Editing a minibinder against a ribonuclease P protein

Target, the ribonuclease P protein component from an unclassified Ignavibacteriota: MNSLTPLMVPIKGHDSFKRVLAKGIIVRTDNFLGSFVPNTRKIEPVCFGISIPKRHAKKAVVRNRTKRLVKESLISLAQNEKEKLLTFEEFVLIRTVKLPSHPKLVRLDDVKSEIYALFGKAMMRIG

Starting binder, 73 residues: QEPITLDYEEVLIEALEIILEMPNKNEEAIEIAFDEILEEAKNGEFKLPEGFTDEELREDNREALKIVVRNLQ

Predicted structure:
Amino acid sequence: MNSLTPLMVPIKGHDSFKRVLAKGIIVRTDNFLGSFVPNTRKIEPVCFGISIPKRHAKKAVVRNRTKRLVKESLISLAQNEKEKLLTFEEFVLIRTVKLPSHPKLVRLDDVKSEIYALFGKAMMRIG
Amino acid sequence: QEPITLDYEEVLIEALEIILEMPNKNEEAIEIAFDEILEEAKNGEFKLPEGFTDEELREDNREALKIVVRNLQ
């Protein structure tokens, strides 16, 4: 398989979050929720969505940093555990707990740990 | 000062977050969650997205949330 296309792309469409939430397997960590639709067609790219609700982060700079760290965590997962990433054709990742008001207090290692845990839990559910 | 305005997507997520904290995650929980969201908006905790009536927001999300709560069983 020789791929010049991206491995994962953002989900598109007005109702994309609703669709994935309804179809997917819902798992949670302490601070995140994920909904994962299994990749029965075994195709690429897989599609992702990230939501950092304004109720959990009033400042755009905090929301935008957190989204970037989640995406960095997904890139790390793709590099280290590609098979887990490709198990799900569509997924959404949602912050469910308040974030610190200072963007620098949102740490990559903490976010990455939870994103990895979400995928681990989703894998266990399809078992 | 001025409350934040929720996007259409954030209303769905807020409803889901309320449902997840309830002891019984059923279809009645969906209606209760929307009652709470509408009351919070009325009290000024946040603003609802423009272009939708209260019932439109509830109706548009009800069927998806029915599937979600069924899958949470």

The target site combined a hydrophobic patch (Phe17, Leu21, Ile26, Leu33 and Ile94) with basic residues, notably Lys18, Lys54 and Arg55. The binder's first helix supplied both nonpolar side chains and glutamates. Its second helix reached target Arg55, while its third lay against target Lys18, Leu21, Ala22 and Ile26.

All structures and binding outcomes here were computed, not measured. Each trial was made on the running best and compared with it.

1. Changing valine 68 to tyrosine in the binder's third helix gave a design predicted to bind far more weakly. The valine had rested against target Leu21. With tyrosine the complex could not be placed reliably, so crowding by the large ring is only a plausible explanation. Valine stayed.

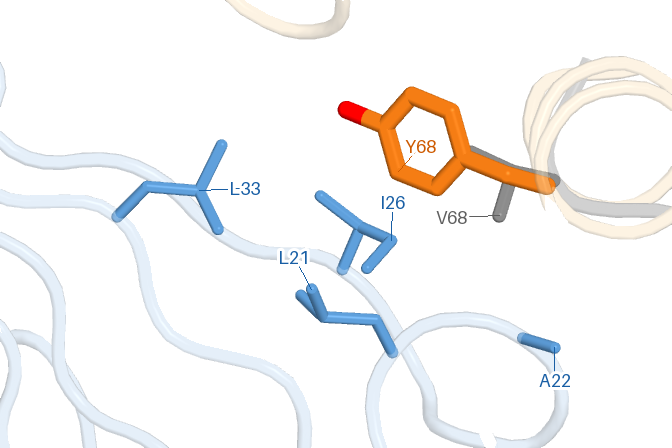
Valine 68 (gray) to tyrosine (orange), with target Leu21, Ala22, Ile26 and Leu33 in blue. Only one of the repeated predictions is pictured each time, with dashes for its possible hydrogen bonds; the text follows the consensus of the predictions, so the two can differ.

2. In the first helix, glutamate 10 to valine was predicted to make the binder bind more weakly, and was dropped. The glutamate had touched target Pro53 and Lys54, forming a salt bridge with the lysine and a hydrogen bond to its backbone. Valine can form neither, which may explain the loss, although the variant's position on the target was uncertain.

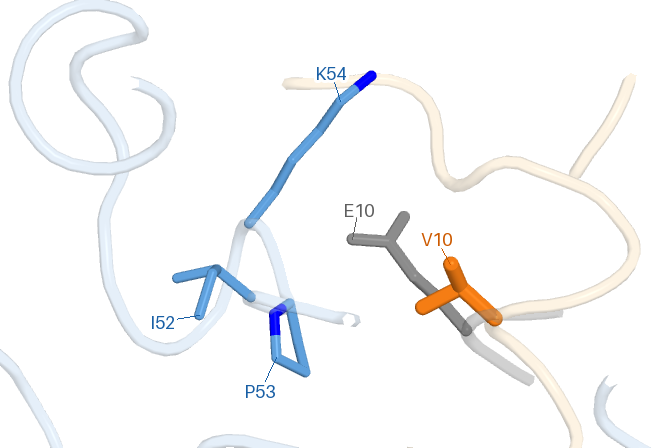
Glutamate 10 to valine, beside target Ile52, Pro53 and Lys54.

3. With alanine 41 to valine in the second helix, the design was predicted to bind more tightly and became the running best. Neither residue touched the target consistently, so the effect was presumably indirect. Binder Ile4 moved from target Arg55 to Lys58, binder Ile13 gained target Pro53, and binder Glu14 took over from Glu10 in hydrogen bonding to the target's Lys54 backbone. Binder Tyr8 lost its bond to target Lys18.

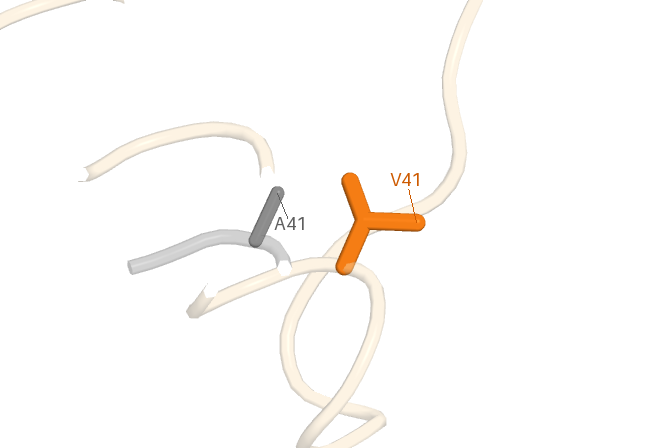
Alanine 41 to valine, with no target residue near enough to draw.

4. Leucine 16 to alanine, in the first helix, left the binder predicted to bind more weakly. Leucine had leaned on target Leu21, whereas alanine made no lasting contact and probably left the hydrophobic patch less well covered. New polar contacts elsewhere, including a salt bridge from binder Asp7 to target Lys54, did not compensate, and leucine was retained.

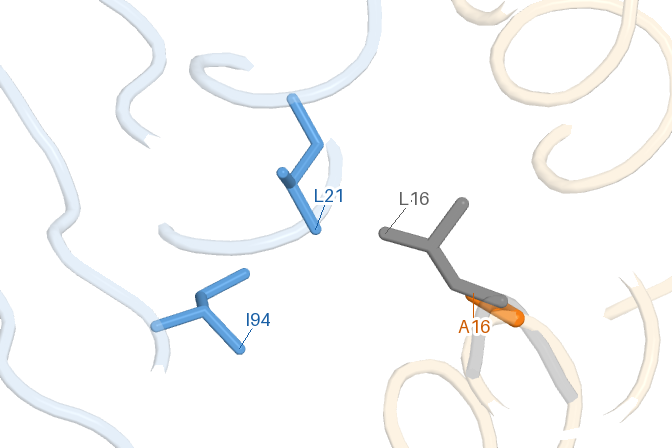
Leucine 16 to alanine, near target Leu21 and Ile94.

5. The variant with isoleucine 13 to leucine, in the same helix, was predicted to bind more weakly and was set aside. Isoleucine had fitted against target Pro53 and Ile94, while leucine met target Phe17 instead. The two are equal in size and similarly hydrophobic, which suggests that the position of the branch mattered here.

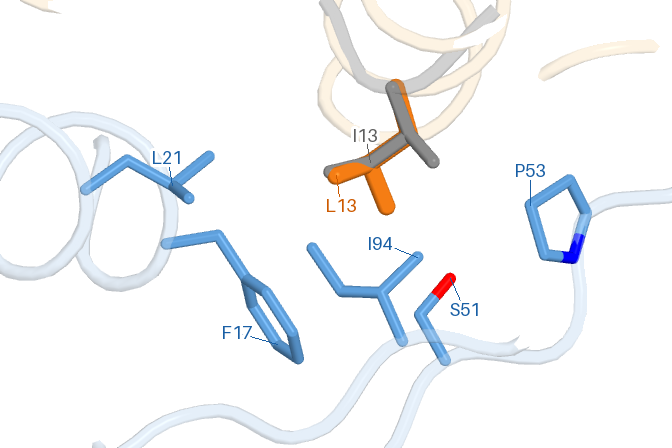
Isoleucine 13 to leucine, among target Phe17, Leu21, Ser51, Pro53 and Ile94.

6. After glutamate 9 to asparagine, early in the first helix, the binder was predicted to bind more tightly. Glutamate had only grazed the target around Gly13 to Phe17. Asparagine hydrogen bonded to target Ser16 and the His14 backbone, and sat against Phe17. Its shorter, neutral amide can both donate and accept hydrogen bonds, which probably suited this stretch. Binder Tyr8 also gained target Asp15, and binder Leu12 and Ile13 gained target Phe17. The edit was carried forward.

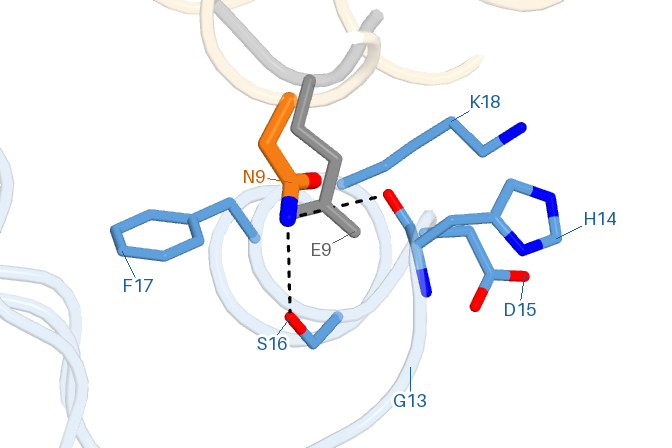
Glutamate 9 to asparagine, alongside target Gly13 through Lys18.

7. This trial paired isoleucine 18 to serine in the first helix with asparagine 71 to aspartate in the third, and the result was predicted to bind more weakly. Serine gave up the isoleucine's contact with target Arg55. Where asparagine had brushed target Gly24 and Ile26, aspartate settled against Ile26, hydrogen bonded to its backbone and formed a salt bridge with target Arg125. Neither edit was tried alone, so the loss could not be assigned. Both were discarded.

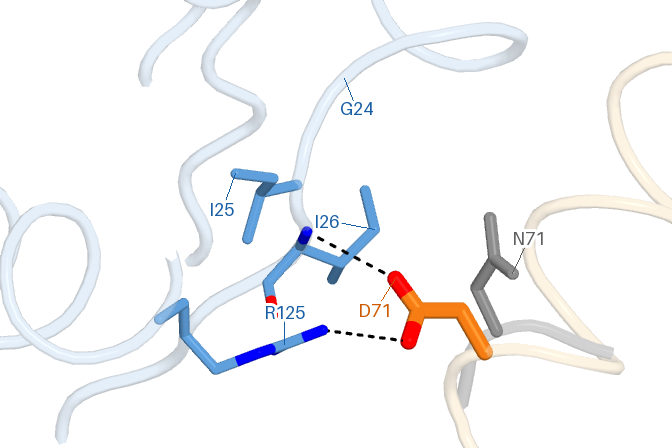
Asparagine 71 to aspartate, with target Gly24, Ile25, Ile26 and Arg125.

8. Back in the first helix, asparagine 9 to leucine produced a binder predicted to bind more weakly. Leucine touched target His14 and Phe17 but could not keep the hydrogen bonds to Ser16 and the His14 backbone. The neighbouring contacts gained in trial 6 also disappeared. This position appeared to need polar groups more than nonpolar bulk, and asparagine remained.

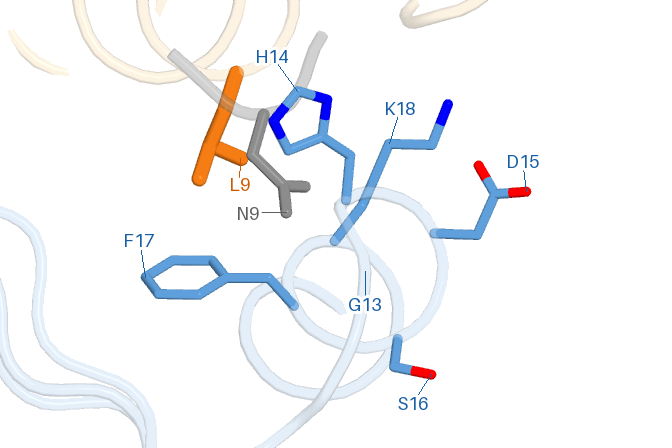
Asparagine 9 to leucine, facing target Gly13 through Lys18.

9. Shortening glutamate 40 to aspartate in the second helix was predicted to make the design bind more weakly, so glutamate was kept. The charge was unchanged, but the salt bridge to target Arg55 was lost, probably for lack of reach. Binder Ile18 and Phe46 also lost contact with that arginine, although binder Glu17 gained it.

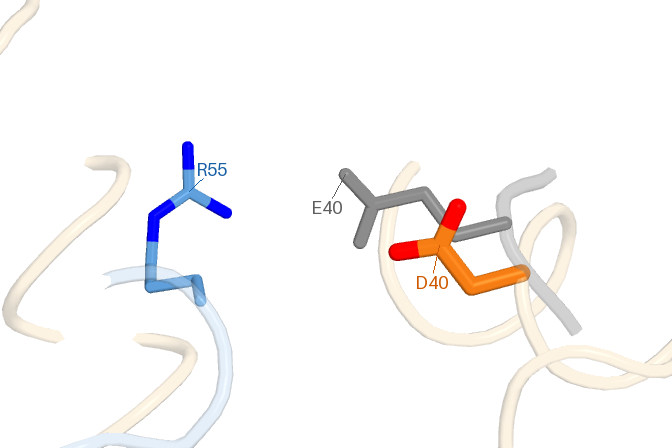
Glutamate 40 to aspartate, with target Arg55.

10. Tyrosine 8 to threonine, near the start of the first helix, left predicted binding about the same. The ring had lain against target His14 and Asp15. Threonine instead hydrogen bonded to the His14 backbone, and binder Asn9 added a bond to the backbone of target Gly13. These gains may have offset the lost packing. The running best kept tyrosine.

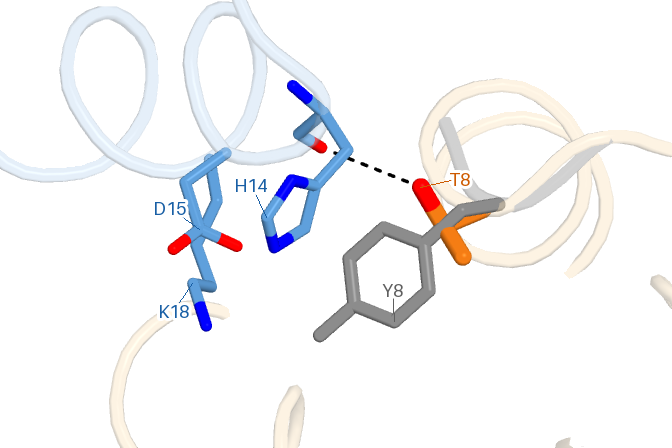
Tyrosine 8 to threonine, near target His14, Asp15 and Lys18.

11. With isoleucine 18 to valine in the first helix, the binder was predicted to bind about as tightly as before, and the edit was not kept. Valine only skimmed target Arg55, against which isoleucine had packed, while binder Leu20 picked up target Thr96. Close packing from position 18 therefore seemed dispensable.

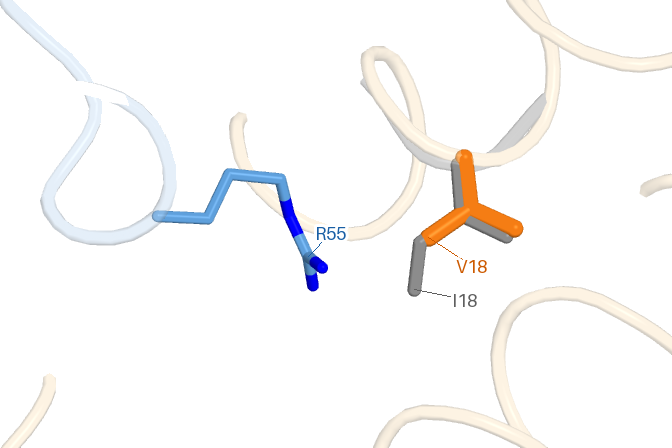
Isoleucine 18 to valine, beside target Arg55.

12. Leucine 12 to isoleucine in the first helix came together with aspartate 54 to proline in the third, and the design was predicted to bind more tightly. Binder position 12 kept target Lys18 and Leu21 but lost Phe17, while position 54 had no stable target contact before or after. Binder Asn9 gained target Asp15 and hydrogen bonds to the Gly13 and Ser16 backbones, though binder Glu14 lost a bond to the target's Arg55 backbone. Isoleucine may have reseated its helix, or proline may have stiffened the binder, but their effects were not separated. Both entered the running best.

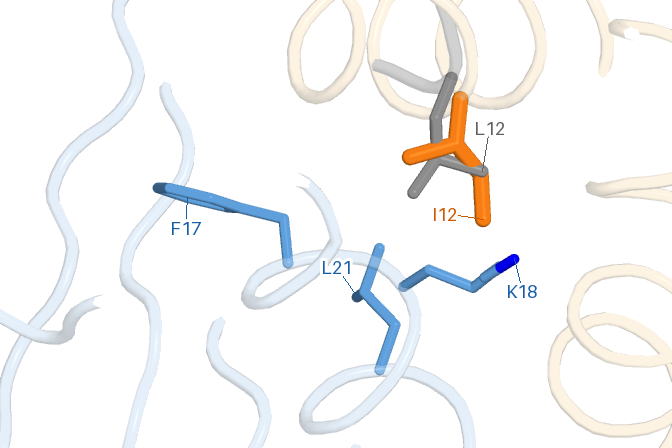
Leucine 12 to isoleucine, with target Phe17, Lys18 and Leu21.

13. In the third helix, isoleucine 67 to glutamine yielded a variant predicted to bind more weakly. Both side chains touched target Ala22, and binder Asn9 merely shifted its packing from target Asp15 to His14, so the contacts did not clearly explain the result. A flexible polar side chain may be a poorer partner for alanine's methyl group. Isoleucine stayed.

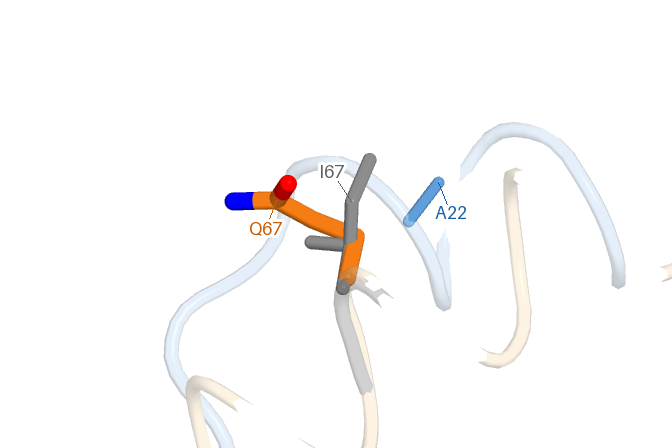
Isoleucine 67 to glutamine, next to target Ala22.

14. Changing glutamate 56 to lysine in the binder's third helix made no appreciable difference to predicted binding, and was not adopted. Neither side chain engaged the target steadily, which probably explains why a charge reversal was tolerated.

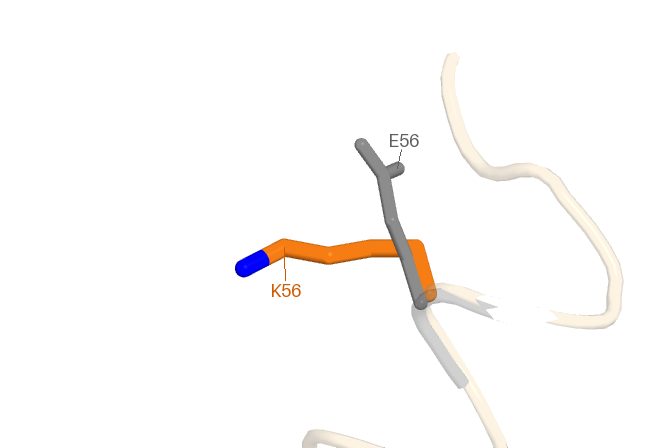
Glutamate 56 to lysine, with no target residue close enough to show.

15. Leucine 6 to valine, in the loop before the first helix, left predicted binding essentially unchanged. Leucine's contact with target Lys54 had been marginal, and valine had no consistent contact. Nearby changes may have balanced out: binder Glu10 and Ile12 gained target Phe17, while binder Tyr8 lost target Asp15 and Lys18. Leucine was retained.

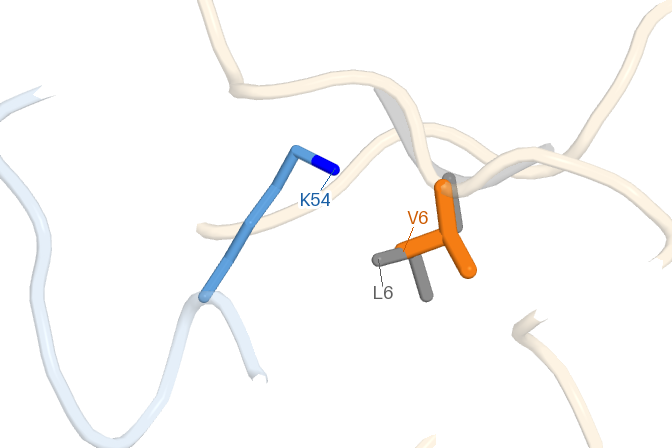
Leucine 6 to valine, near target Lys54.

16. The design carrying leucine 16 to tryptophan in the first helix was predicted to bind far more weakly and was dropped. Leucine had sat against target Leu21, but no dependable bound arrangement emerged for tryptophan. Together with the alanine trial, this suggested a space suited to a medium-sized nonpolar side chain.

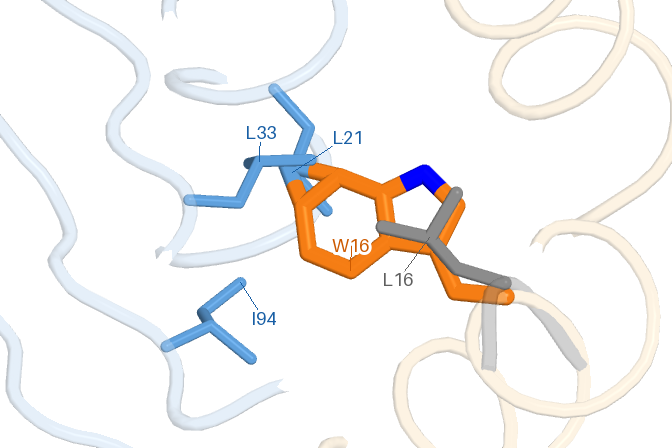
Leucine 16 to tryptophan, among target Leu21, Leu33 and Ile94.

17. Tyrosine 8 to histidine in the first helix, combined with phenylalanine 46 to leucine in the loop after the second, gave a binder predicted to bind far more weakly. Histidine kept target His14 but lost Asp15 and the hydrogen bond to Lys18, which tyrosine had by then regained. Leucine lost the phenylalanine's contact with target Arg55, and binder Asn9 and Glu10 shed contacts too. Aromatic rings pair well with arginine, and position 8 had tolerated threonine, so losing binder Phe46 is a plausible but unproven cause. Neither edit was kept.

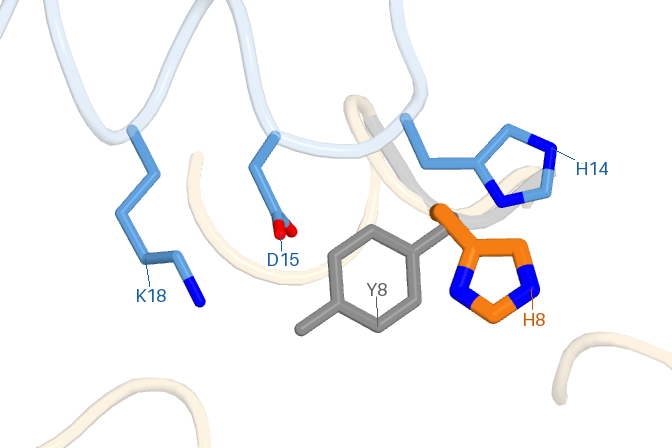
Tyrosine 8 to histidine, with target His14, Asp15 and Lys18.

18. With asparagine 9 to tyrosine in the first helix, the design was predicted to bind more weakly. Asparagine had hydrogen bonded to target Ser16 and the backbones of Gly13, His14, Ser16 and Phe17, whereas tyrosine only rested on Phe17. Binder Tyr8 also lost target Asp15 and Lys18, and binder Ile13 lost target Ser51. The ring was probably too large to take the amide's place, and asparagine stayed.

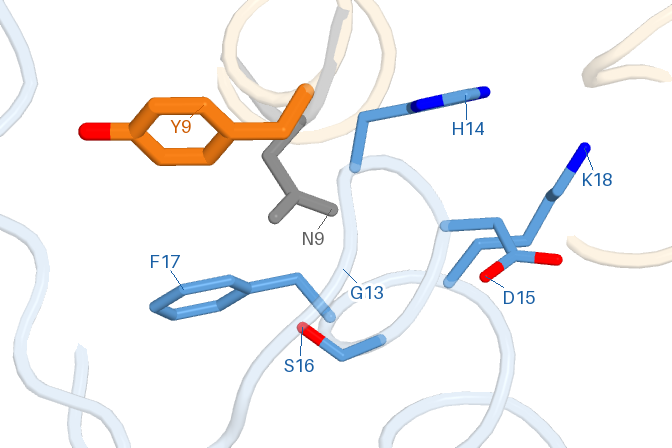
Asparagine 9 to tyrosine, beside target Gly13 through Lys18.

19. Isoleucine 18 to leucine, in the first helix, was predicted to leave binding much as it was. Both residues lay against target Arg55. Binder Glu17 lost that arginine and binder Leu20 lost target Leu33, at no evident cost. Position 18 appeared less sensitive to branching than position 13, and the running best was unchanged.

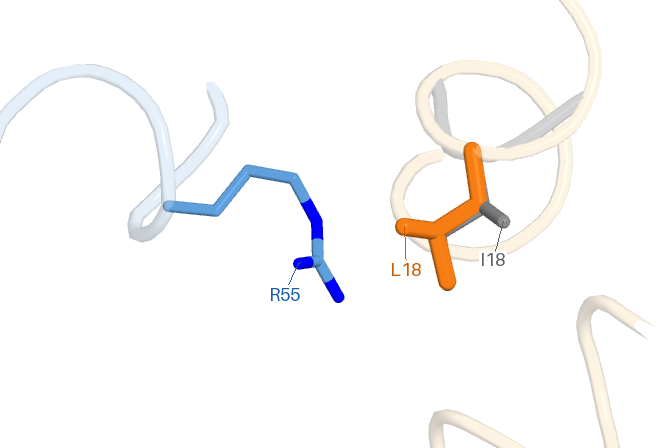
Isoleucine 18 to leucine, next to target Arg55.

The best design overall came from trial 12 and was predicted to bind far more tightly than the start, with a confidently modelled interface. It carried glutamate 9 to asparagine, leucine 12 to isoleucine, alanine 41 to valine and aspartate 54 to proline.

Final binder: QEPITLDYNEVIIEALEIILEMPNKNEEAIEIAFDEILEEVKNGEFKLPEGFTPEELREDNREALKIVVRNLQ

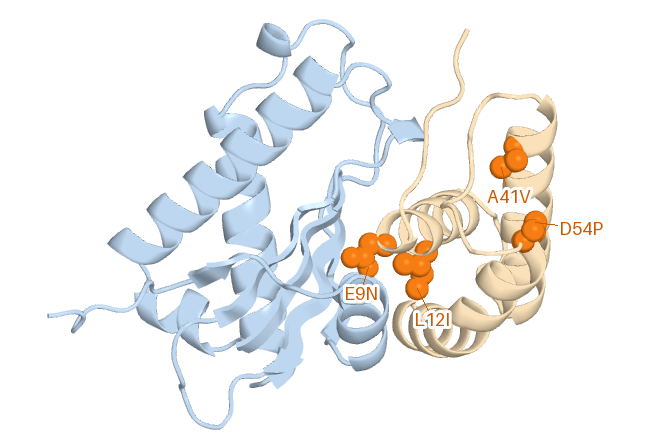
The whole final complex, with the target pale blue, the binder pale orange and the side chains that differ from the start as orange spheres.

Against this target, the predictions favored a small polar side chain, asparagine, at binder position 9 to hydrogen bond with the target backbone from Gly13 to Phe17. Glutamate, leucine and tyrosine all fared worse there.

On and around the hydrophobic patch, they favored closely fitted aliphatic residues: binder Ile13 against target Phe17, Pro53 and Ile94, binder Leu16 and Val68 against target Leu21, and binder Ile67 against target Ala22. For the basic residues, they favored binder Glu10 at target Lys54 and the full reach of binder Glu40 at target Arg55, which binder Glu14 and Phe46 also contacted. Binder Val41 helped without a steady target contact, and binder Ile12 and Pro54 were supported only as a pair.

The predictions argued against large aromatics at binder positions 16 and 68, alanine at 16, leucine at 13, glutamine at 67, and giving up the salt bridges at 10 or 40. Binder positions 6, 8, 18 and 56 tolerated the single edits tried, although the paired edits involving 8 and 18 were disfavored.